Reshaping a minibinder against a DnaJ C-terminal domain-containing protein

The target, a chaperone DnaJ C-terminal domain-containing protein: MKFQAKVHTPMYDHNDKKYIRLVIPENCVQIIQRMHINKTHLIQNERVDNPLDGHILTVKVPFRYRRVMCEVRGRPMQSLIKDDEVEVTADFKGVWNVGGYSGYSWVLLSASCNS

The starting design, a 72-residue minibinder: NVMSEEEFEAFVARKTERLQRLAQRALARVPKAGAGSAAASRRRNRILRFFVRLIRRLRRRLRRRWERARAQ

This is the structural model for those sequences.
Amino acid sequence: MKFQAKVHTPMYDHNDKKYIRLVIPENCVQIIQRMHINKTHLIQNERVDNPLDGHILTVKVPFRYRRVMCEVRGRPMQSLIKDDEVEVTADFKGVWNVGGYSGYSWVLLSASCNS
Amino acid sequence: NVMSEEEFEAFVARKTERLQRLAQRALARVPKAGAGSAAASRRRNRILRFFVRLIRRLRRRLRRRWERARAQ
Repeated sequence: MKFQAKVHTPMYDHNDKKYIRLVIPENCVQIIQRMHINKTHLIQNERVDNPLDGHILTVKVPFRYRRVMCEVRGRPMQSLIKDDEVEVTADFKGVWNVGGYSGYSWVLLSASCNS
Repeated sequence: NVMSEEEFEAFVARKTERLQRLAQRALARVPKAGAGSAAASRRRNRILRFFVRLIRRLRRRLRRRWERARAQ
């Protein structure tokens, strides 16, 4: 899924993974909610962690060997700050079920950071 | 007269898809309110949680009934 976004939260660490939070267009919000609903039968737990909060999508950034492992054009992901514009391609990995929690997973496939 | 496991899984899938379509219609009725207000987002999340619970209960109930029928 490809879209224009603004950085809400620069790349950060959580549970030994890297994430970025992006402000996304309203039409993308509606599409993502539909995609999440279509996977509700895979949710196993009552506690659901939703990566979509309003127009803010939390996306996992593939990070290994101290670098971003997905394709990045233009500026480095590490240089992005709040309100920077970025074009991203994100992949919906589906539902996860771990430790009494469930949720949805979005992973960055590529980014174009030309500002 | 008892459905095979394959037939049962197909039956459950059809029931699940009907509820998912109902959830989509419910989401479509949430107002867009310009930039997608926090209230609209909270309402969408409540709809999602409601249907997650409903689908889980339905699937659990159907499996229990099918397993009882097999044991007879």

The site centered on a helical stretch of the target bearing I37, N38, T40 and H41, with adjoining loops and the strand residue Y104 nearby. The binder met it with two helices joined by a loop. All effects on binding described here, like the structures, came from a prediction model and not from experiments. Each trial made one or more swaps in the template, meaning the best binder so far, and was compared with it.

Trial 1 made the swap Q24N, and predicted affinity rose sharply. Q24, in the binder's first helix, had rested against target R34. Asparagine, one methylene shorter, kept that contact, touched target I37 and hydrogen-bonded to N38. The shorter side chain probably placed its amide better against the target helix. This design became the template.

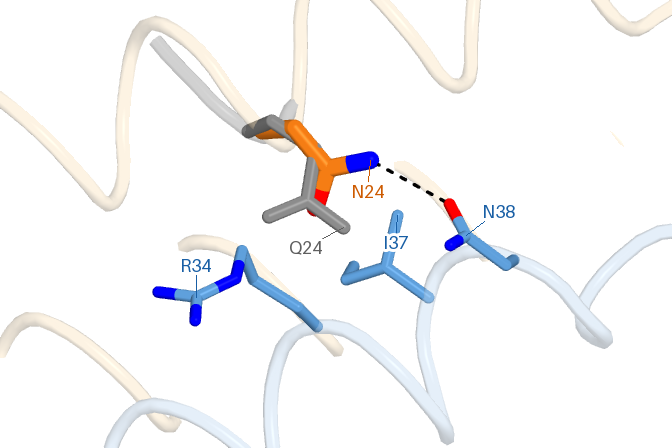
Q24N is shown with the old side chain in gray, the new one in orange, and target R34, I37 and N38 in blue. These views use one predicted model apiece and draw its polar contacts as dashes; the description keeps to bonds found in a majority of the models.

Trial 2, Q20Y, came out far behind in the prediction. Q20, in the first helix, had lain against target I37 and N38 and hydrogen-bonded to T40, H41 and the I37 backbone. With tyrosine, the binder could not be placed reliably. A rigid ring presumably could not replace an amide that both donates and accepts hydrogen bonds. Q20 stayed.

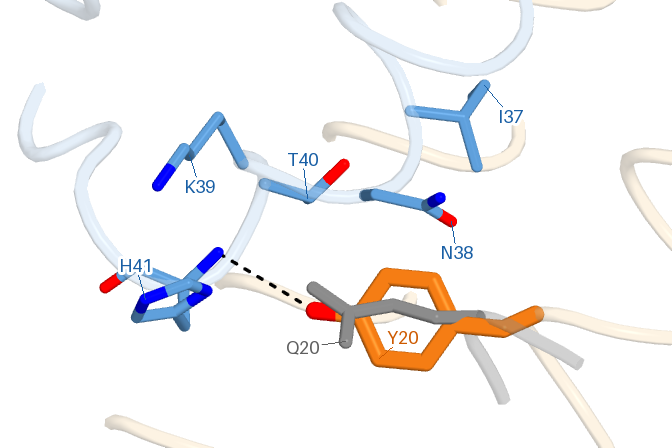
Q20Y is shown with target I37, N38, K39, T40 and H41.

In trial 3, K32A left predicted affinity about the same. The lysine, in the binder's loop, had only grazed target Q30, and alanine just brushed E26 and Q30. There seemed little to lose or gain, and the swap was not kept.

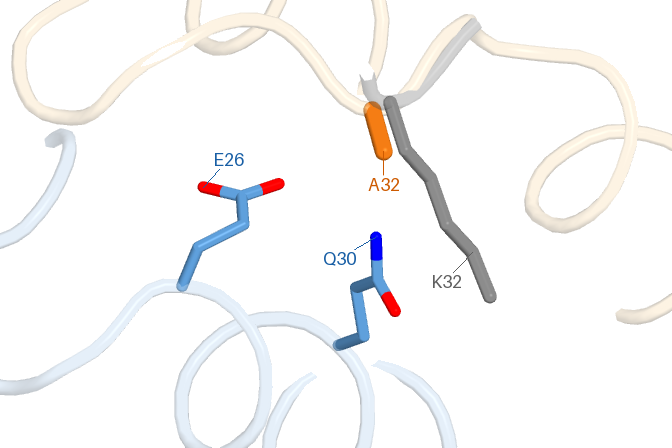
K32A is shown near target E26 and Q30.

Trial 4, Q20R, was predicted to impair binding. Arginine still met target I37 and N38 and hydrogen-bonded to H41, but lacked glutamine's bonds to T40 and the I37 backbone. Binder L27 also left target Q33, and binder R56 lost its bond to the target Q44 backbone. The longer side chain apparently fitted this polar patch less well, so the template stood.

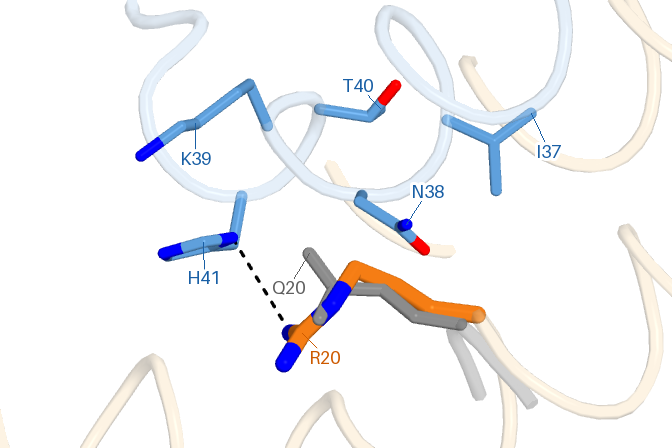
Q20R appears beside target I37, N38, K39, T40 and H41.

With L48F in trial 5, predicted affinity was much higher. Leucine, in the binder's second helix, had touched only target I37, whereas phenylalanine also reached H36 and Y104. Elsewhere, a salt bridge formed between binder R57 and target E46, and one between binder R44 and target E26 was lost. The broad ring likely filled a partly aromatic surface that leucine had left uncovered. F48 joined N24 in the template.

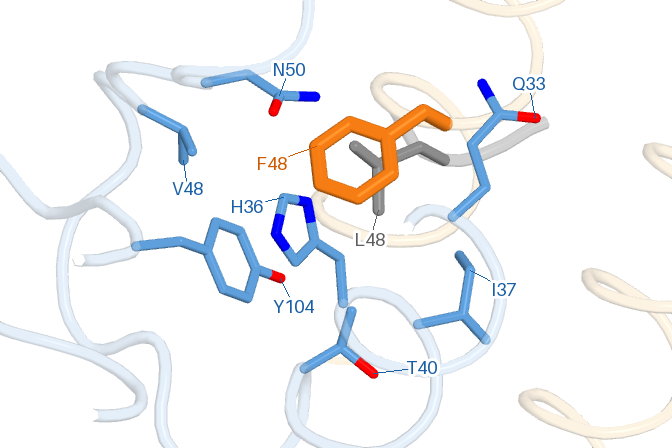
L48F is shown among target residues including H36, I37 and Y104.

Trial 6 introduced N24R, and predicted affinity fell. Like asparagine, arginine touched target R34 and I37 and hydrogen-bonded to N38, and binder R44 even regained its salt bridge to target E26. The contacts did not explain the drop, though a long, flexible cation beside target R34 may have been costly. N24 was retained.

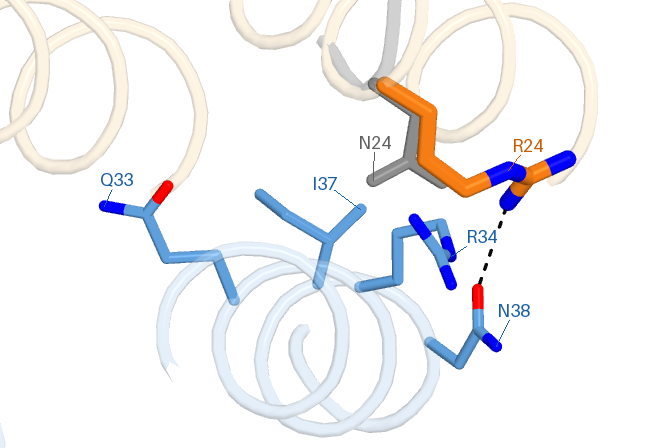
N24R is shown with target Q33, R34, I37 and N38.

E9D, in trial 7, made no real difference to predicted affinity. Neither acid made lasting contact with the target from this position early in the first helix. Binder R57 lost its salt bridge to target E46, which suggested that this pairing mattered little. The template was unchanged.

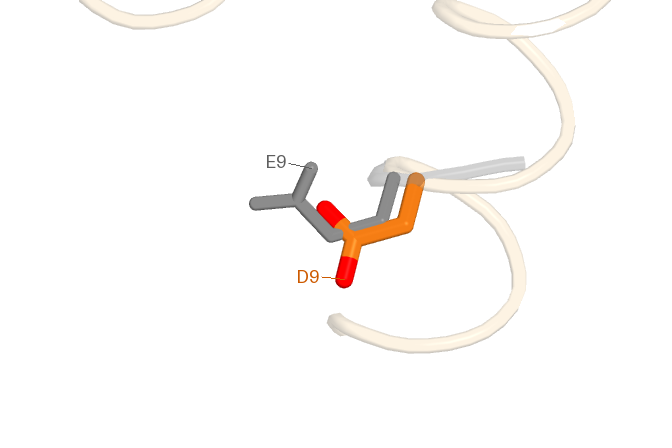
E9D is shown with no target residue close enough to draw.

Trial 8, A13Y, came out about level in the prediction. Alanine, in the first helix, had no steady partner, while tyrosine reached target H41. Contacts were gained elsewhere, including binder I55 with target T40, but binder Q20 lost its hydrogen bonds to target T40 and the I37 backbone. Gains and losses may have canceled, and the swap was set aside.

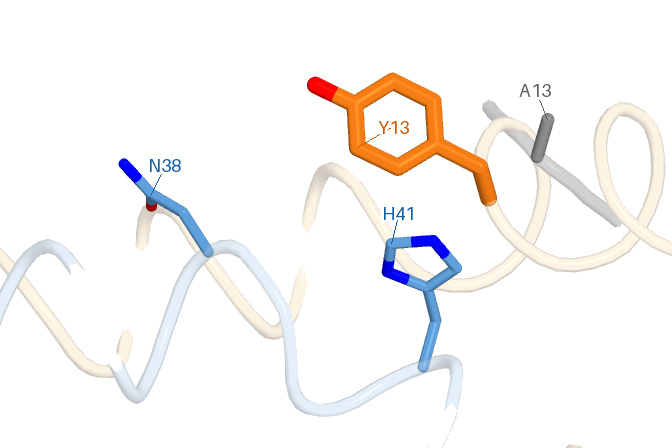
A13Y appears with target N38 and H41.

In trial 9, R29A left predicted affinity essentially unchanged. Neither side chain engaged the target from this first-helix position, so the charge seemed dispensable for binding. The template kept R29.

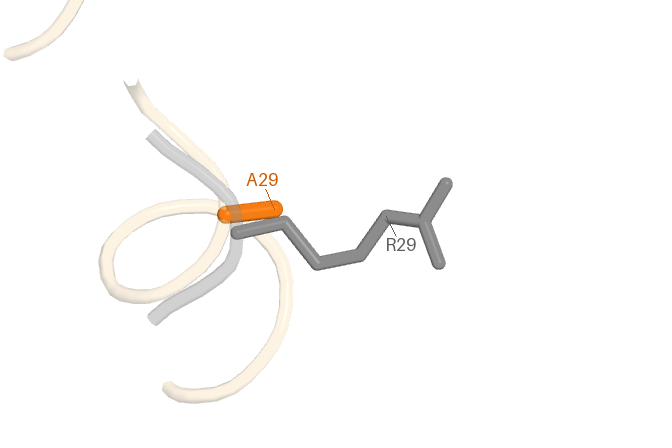
R29A is shown without target residues, none being near enough.

Trial 10, F51Y, was predicted to improve binding. Neither ring, in the second helix, made steady contact with the target. Elsewhere, binder A13 settled against target H41, binder I55 met target T40, and binder R59 went from leaning on target H41 to hydrogen-bonding with its backbone. The added hydroxyl may have acted indirectly, by shifting how the helices sat. Y51 was carried forward.

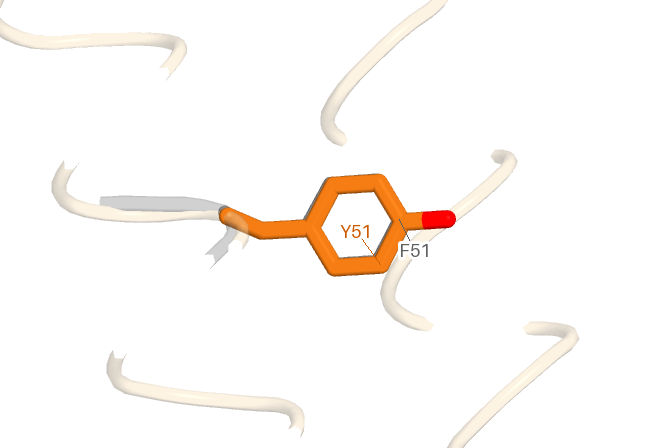
F51Y is shown with no target residue within drawing range.

Trial 11 repeated R29A on the new template, and predicted affinity held steady. Arginine and alanine again had no lasting target partner, and the swap was not adopted.

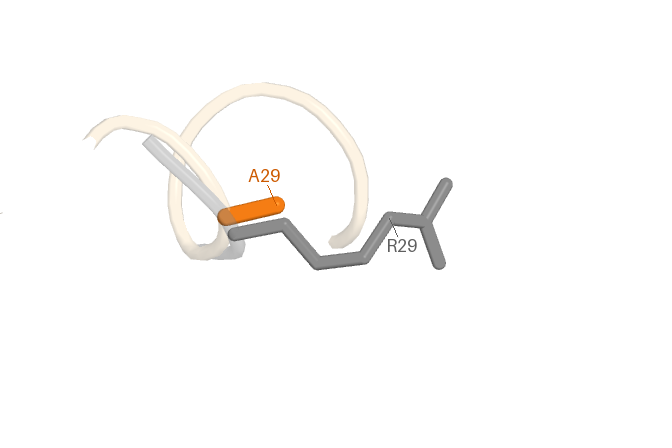
R29A appears with no target residue near enough to include.

Trial 12 returned to A13Y, and predicted affinity was lower. Alanine already touched target H41 in this template, so tyrosine added no new partner. Second-helix contacts shifted, and binder Q20 again lost its hydrogen bond to target T40. The ring may have disturbed Q20 without offering enough in return. A13 remained.

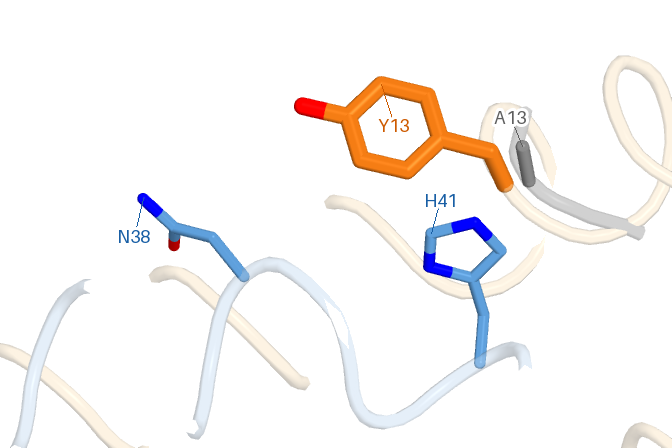
A13Y is shown beside target N38 and H41.

Trial 13 combined T16Y/K32L/A33T/I55Q, and predicted affinity fell steeply. Binder T16, K32 and I55 had touched target H41, Q30 and T40 respectively, while A33 in the binder's loop had no steady partner. No reliable placement emerged for the variant. Crowding at position 16 or lost hydrophobic contact at 55 was plausible, but no single swap could be blamed. None was kept.

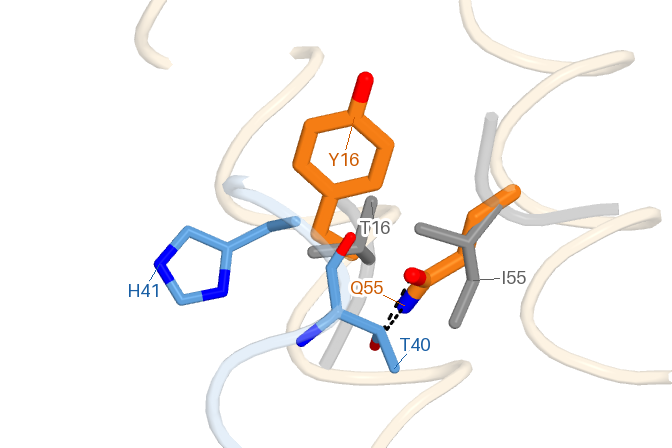
I55Q and T16Y are shown with target T40 and H41.

Trial 14, E9I/T16H/A33H/R44Q, came out far behind in the prediction. Binder I9 lost glutamate's faint contact with target L42, binder H16 lay against target H41 as threonine had, and position 33 stayed free. At binder position 44, glutamine exchanged the salt bridge to target E26 for a hydrogen bond to Q33. Binder A13 also left target H41. These modest changes did not clearly explain so large a drop, and the set was discarded.

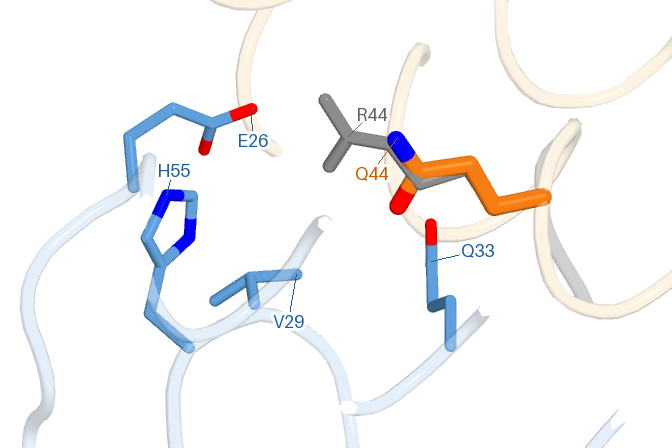
R44Q is shown with target E26, V29, Q33 and H55.

In trial 15, Q20Y was made again and was predicted to impair binding. Tyrosine lay across target I37, N38 and T40 and bonded to the H41 backbone, but did not reproduce glutamine's hydrogen-bond network. Binder A13 and T16 lost target H41, and binder N24 lost target I37, as though the ring had wedged the first helix away. The template stood.

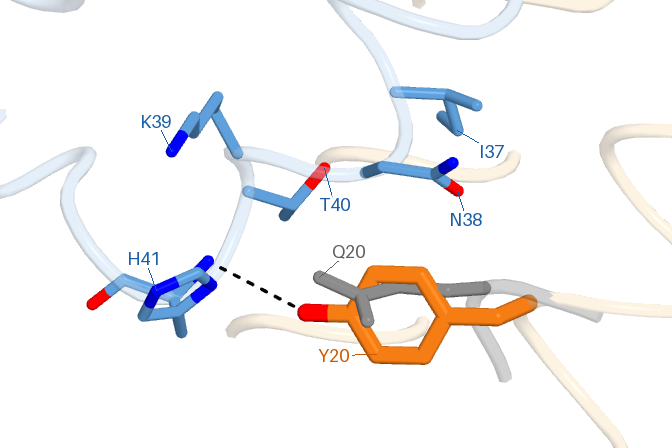
Q20Y appears alongside target I37, N38, K39, T40 and H41.

Trial 16 combined E9D/A13Y/Q20R/K32A, and it came out ahead in the prediction. Binder D9 rested on target L42, which glutamate had only grazed. Binder Y13 kept alanine's contact with target H41 and added a hydrogen bond to N38. Binder R20 stayed against target I37 and N38 without glutamine's hydrogen bonds, and binder position 32 moved from target Q30 to E26. Elsewhere, binder V12 replaced T16 against target H41, binder F48 gained target H36 and N50, and binder N24 lost its bond to target N38.

Singly, these swaps had been neutral or harmful in the predictions, so their effects appeared to depend on context. Perhaps Y13 had conflicted with Q20's network and could settle once that network was gone, but no variant isolated the pair. All four entered the template.

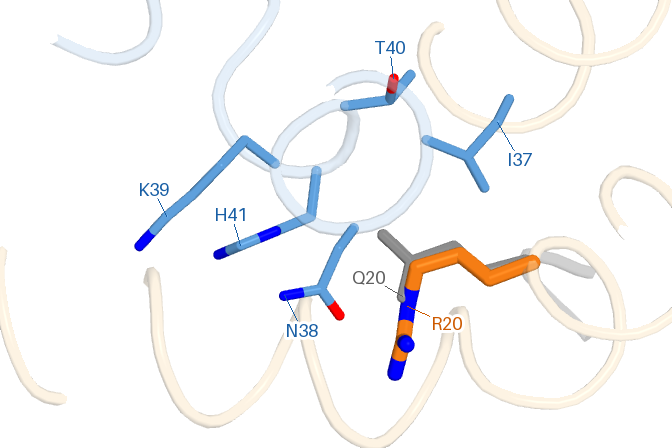
Q20R is shown with target I37, N38, K39, T40 and H41.

With V52N in trial 17, predicted affinity fell. Valine, in the second helix, had sat against target T40. Asparagine kept that contact and hydrogen-bonded to target T40 and Y104, but binder Y13 lost target N38 and binder N24 lost target I37. Burying an amide means stripping away its water, and the new bonds may not have repaid that cost and the first-helix losses. V52 stayed.

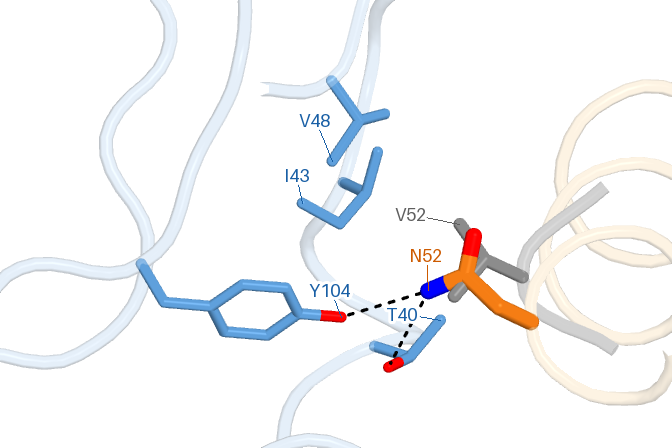
V52N is shown among target T40, I43, V48 and Y104.

Trial 18, R44Q, left predicted affinity about where it was. The second-helix arginine had formed a salt bridge with target E26, whereas glutamine only skimmed target V29, Q33 and G54. The bridge seemed to contribute little in this template, as is common for ion pairs at an interface's edge. The swap was not kept.

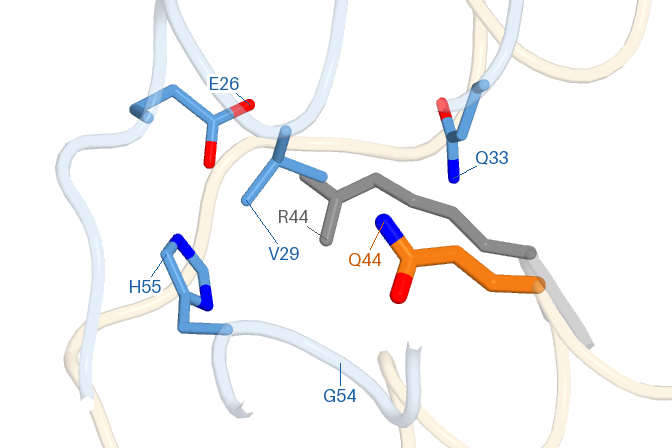
R44Q appears with target E26, V29, Q33, G54 and H55.

The best design overall came from trial 16. It carried E9D/A13Y/Q20R/Q24N/K32A/L48F/F51Y, with a confidently modelled interface and far higher predicted affinity than the start.

Its sequence: NVMSEEEFDAFVYRKTERLRRLANRALARVPAAGAGSAAASRRRNRIFRFYVRLIRRLRRRLRRRWERARAQ

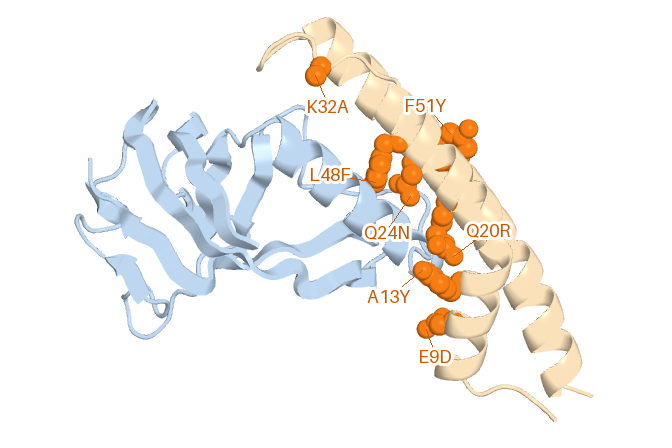
The final complex is shown with the target in pale blue, the binder in pale orange, and side chains that differ from the start as orange spheres.

Against this target, the predictions favored a close fit around I37, N38, T40 and H41. The clearest preferences on the binder were an aromatic ring at position 48, spanning target H36, I37 and Y104, and a short amide at 24, where the longer glutamine and arginine both did less well. Binder A23 and L27 supplied further nonpolar contact with target I37, and binder V52 and I55 covered target T40. Tyrosine was favored over phenylalanine at binder position 51, despite having no steady target contact.

Binder positions 13 and 20 were best considered together. The predictions favored either a small residue at 13 with a hydrogen-bonding glutamine at 20 or, better still, Y13 and R20 in the company of D9 and A32. They argued against tyrosine at 20, arginine at 20 on its own, and asparagine at 52, even with its added hydrogen bonds. Removing the positive charge singly at binder position 29, 32 or 44 hardly changed predicted affinity, which suggested that fit at the center of the site mattered more than charge around its rim.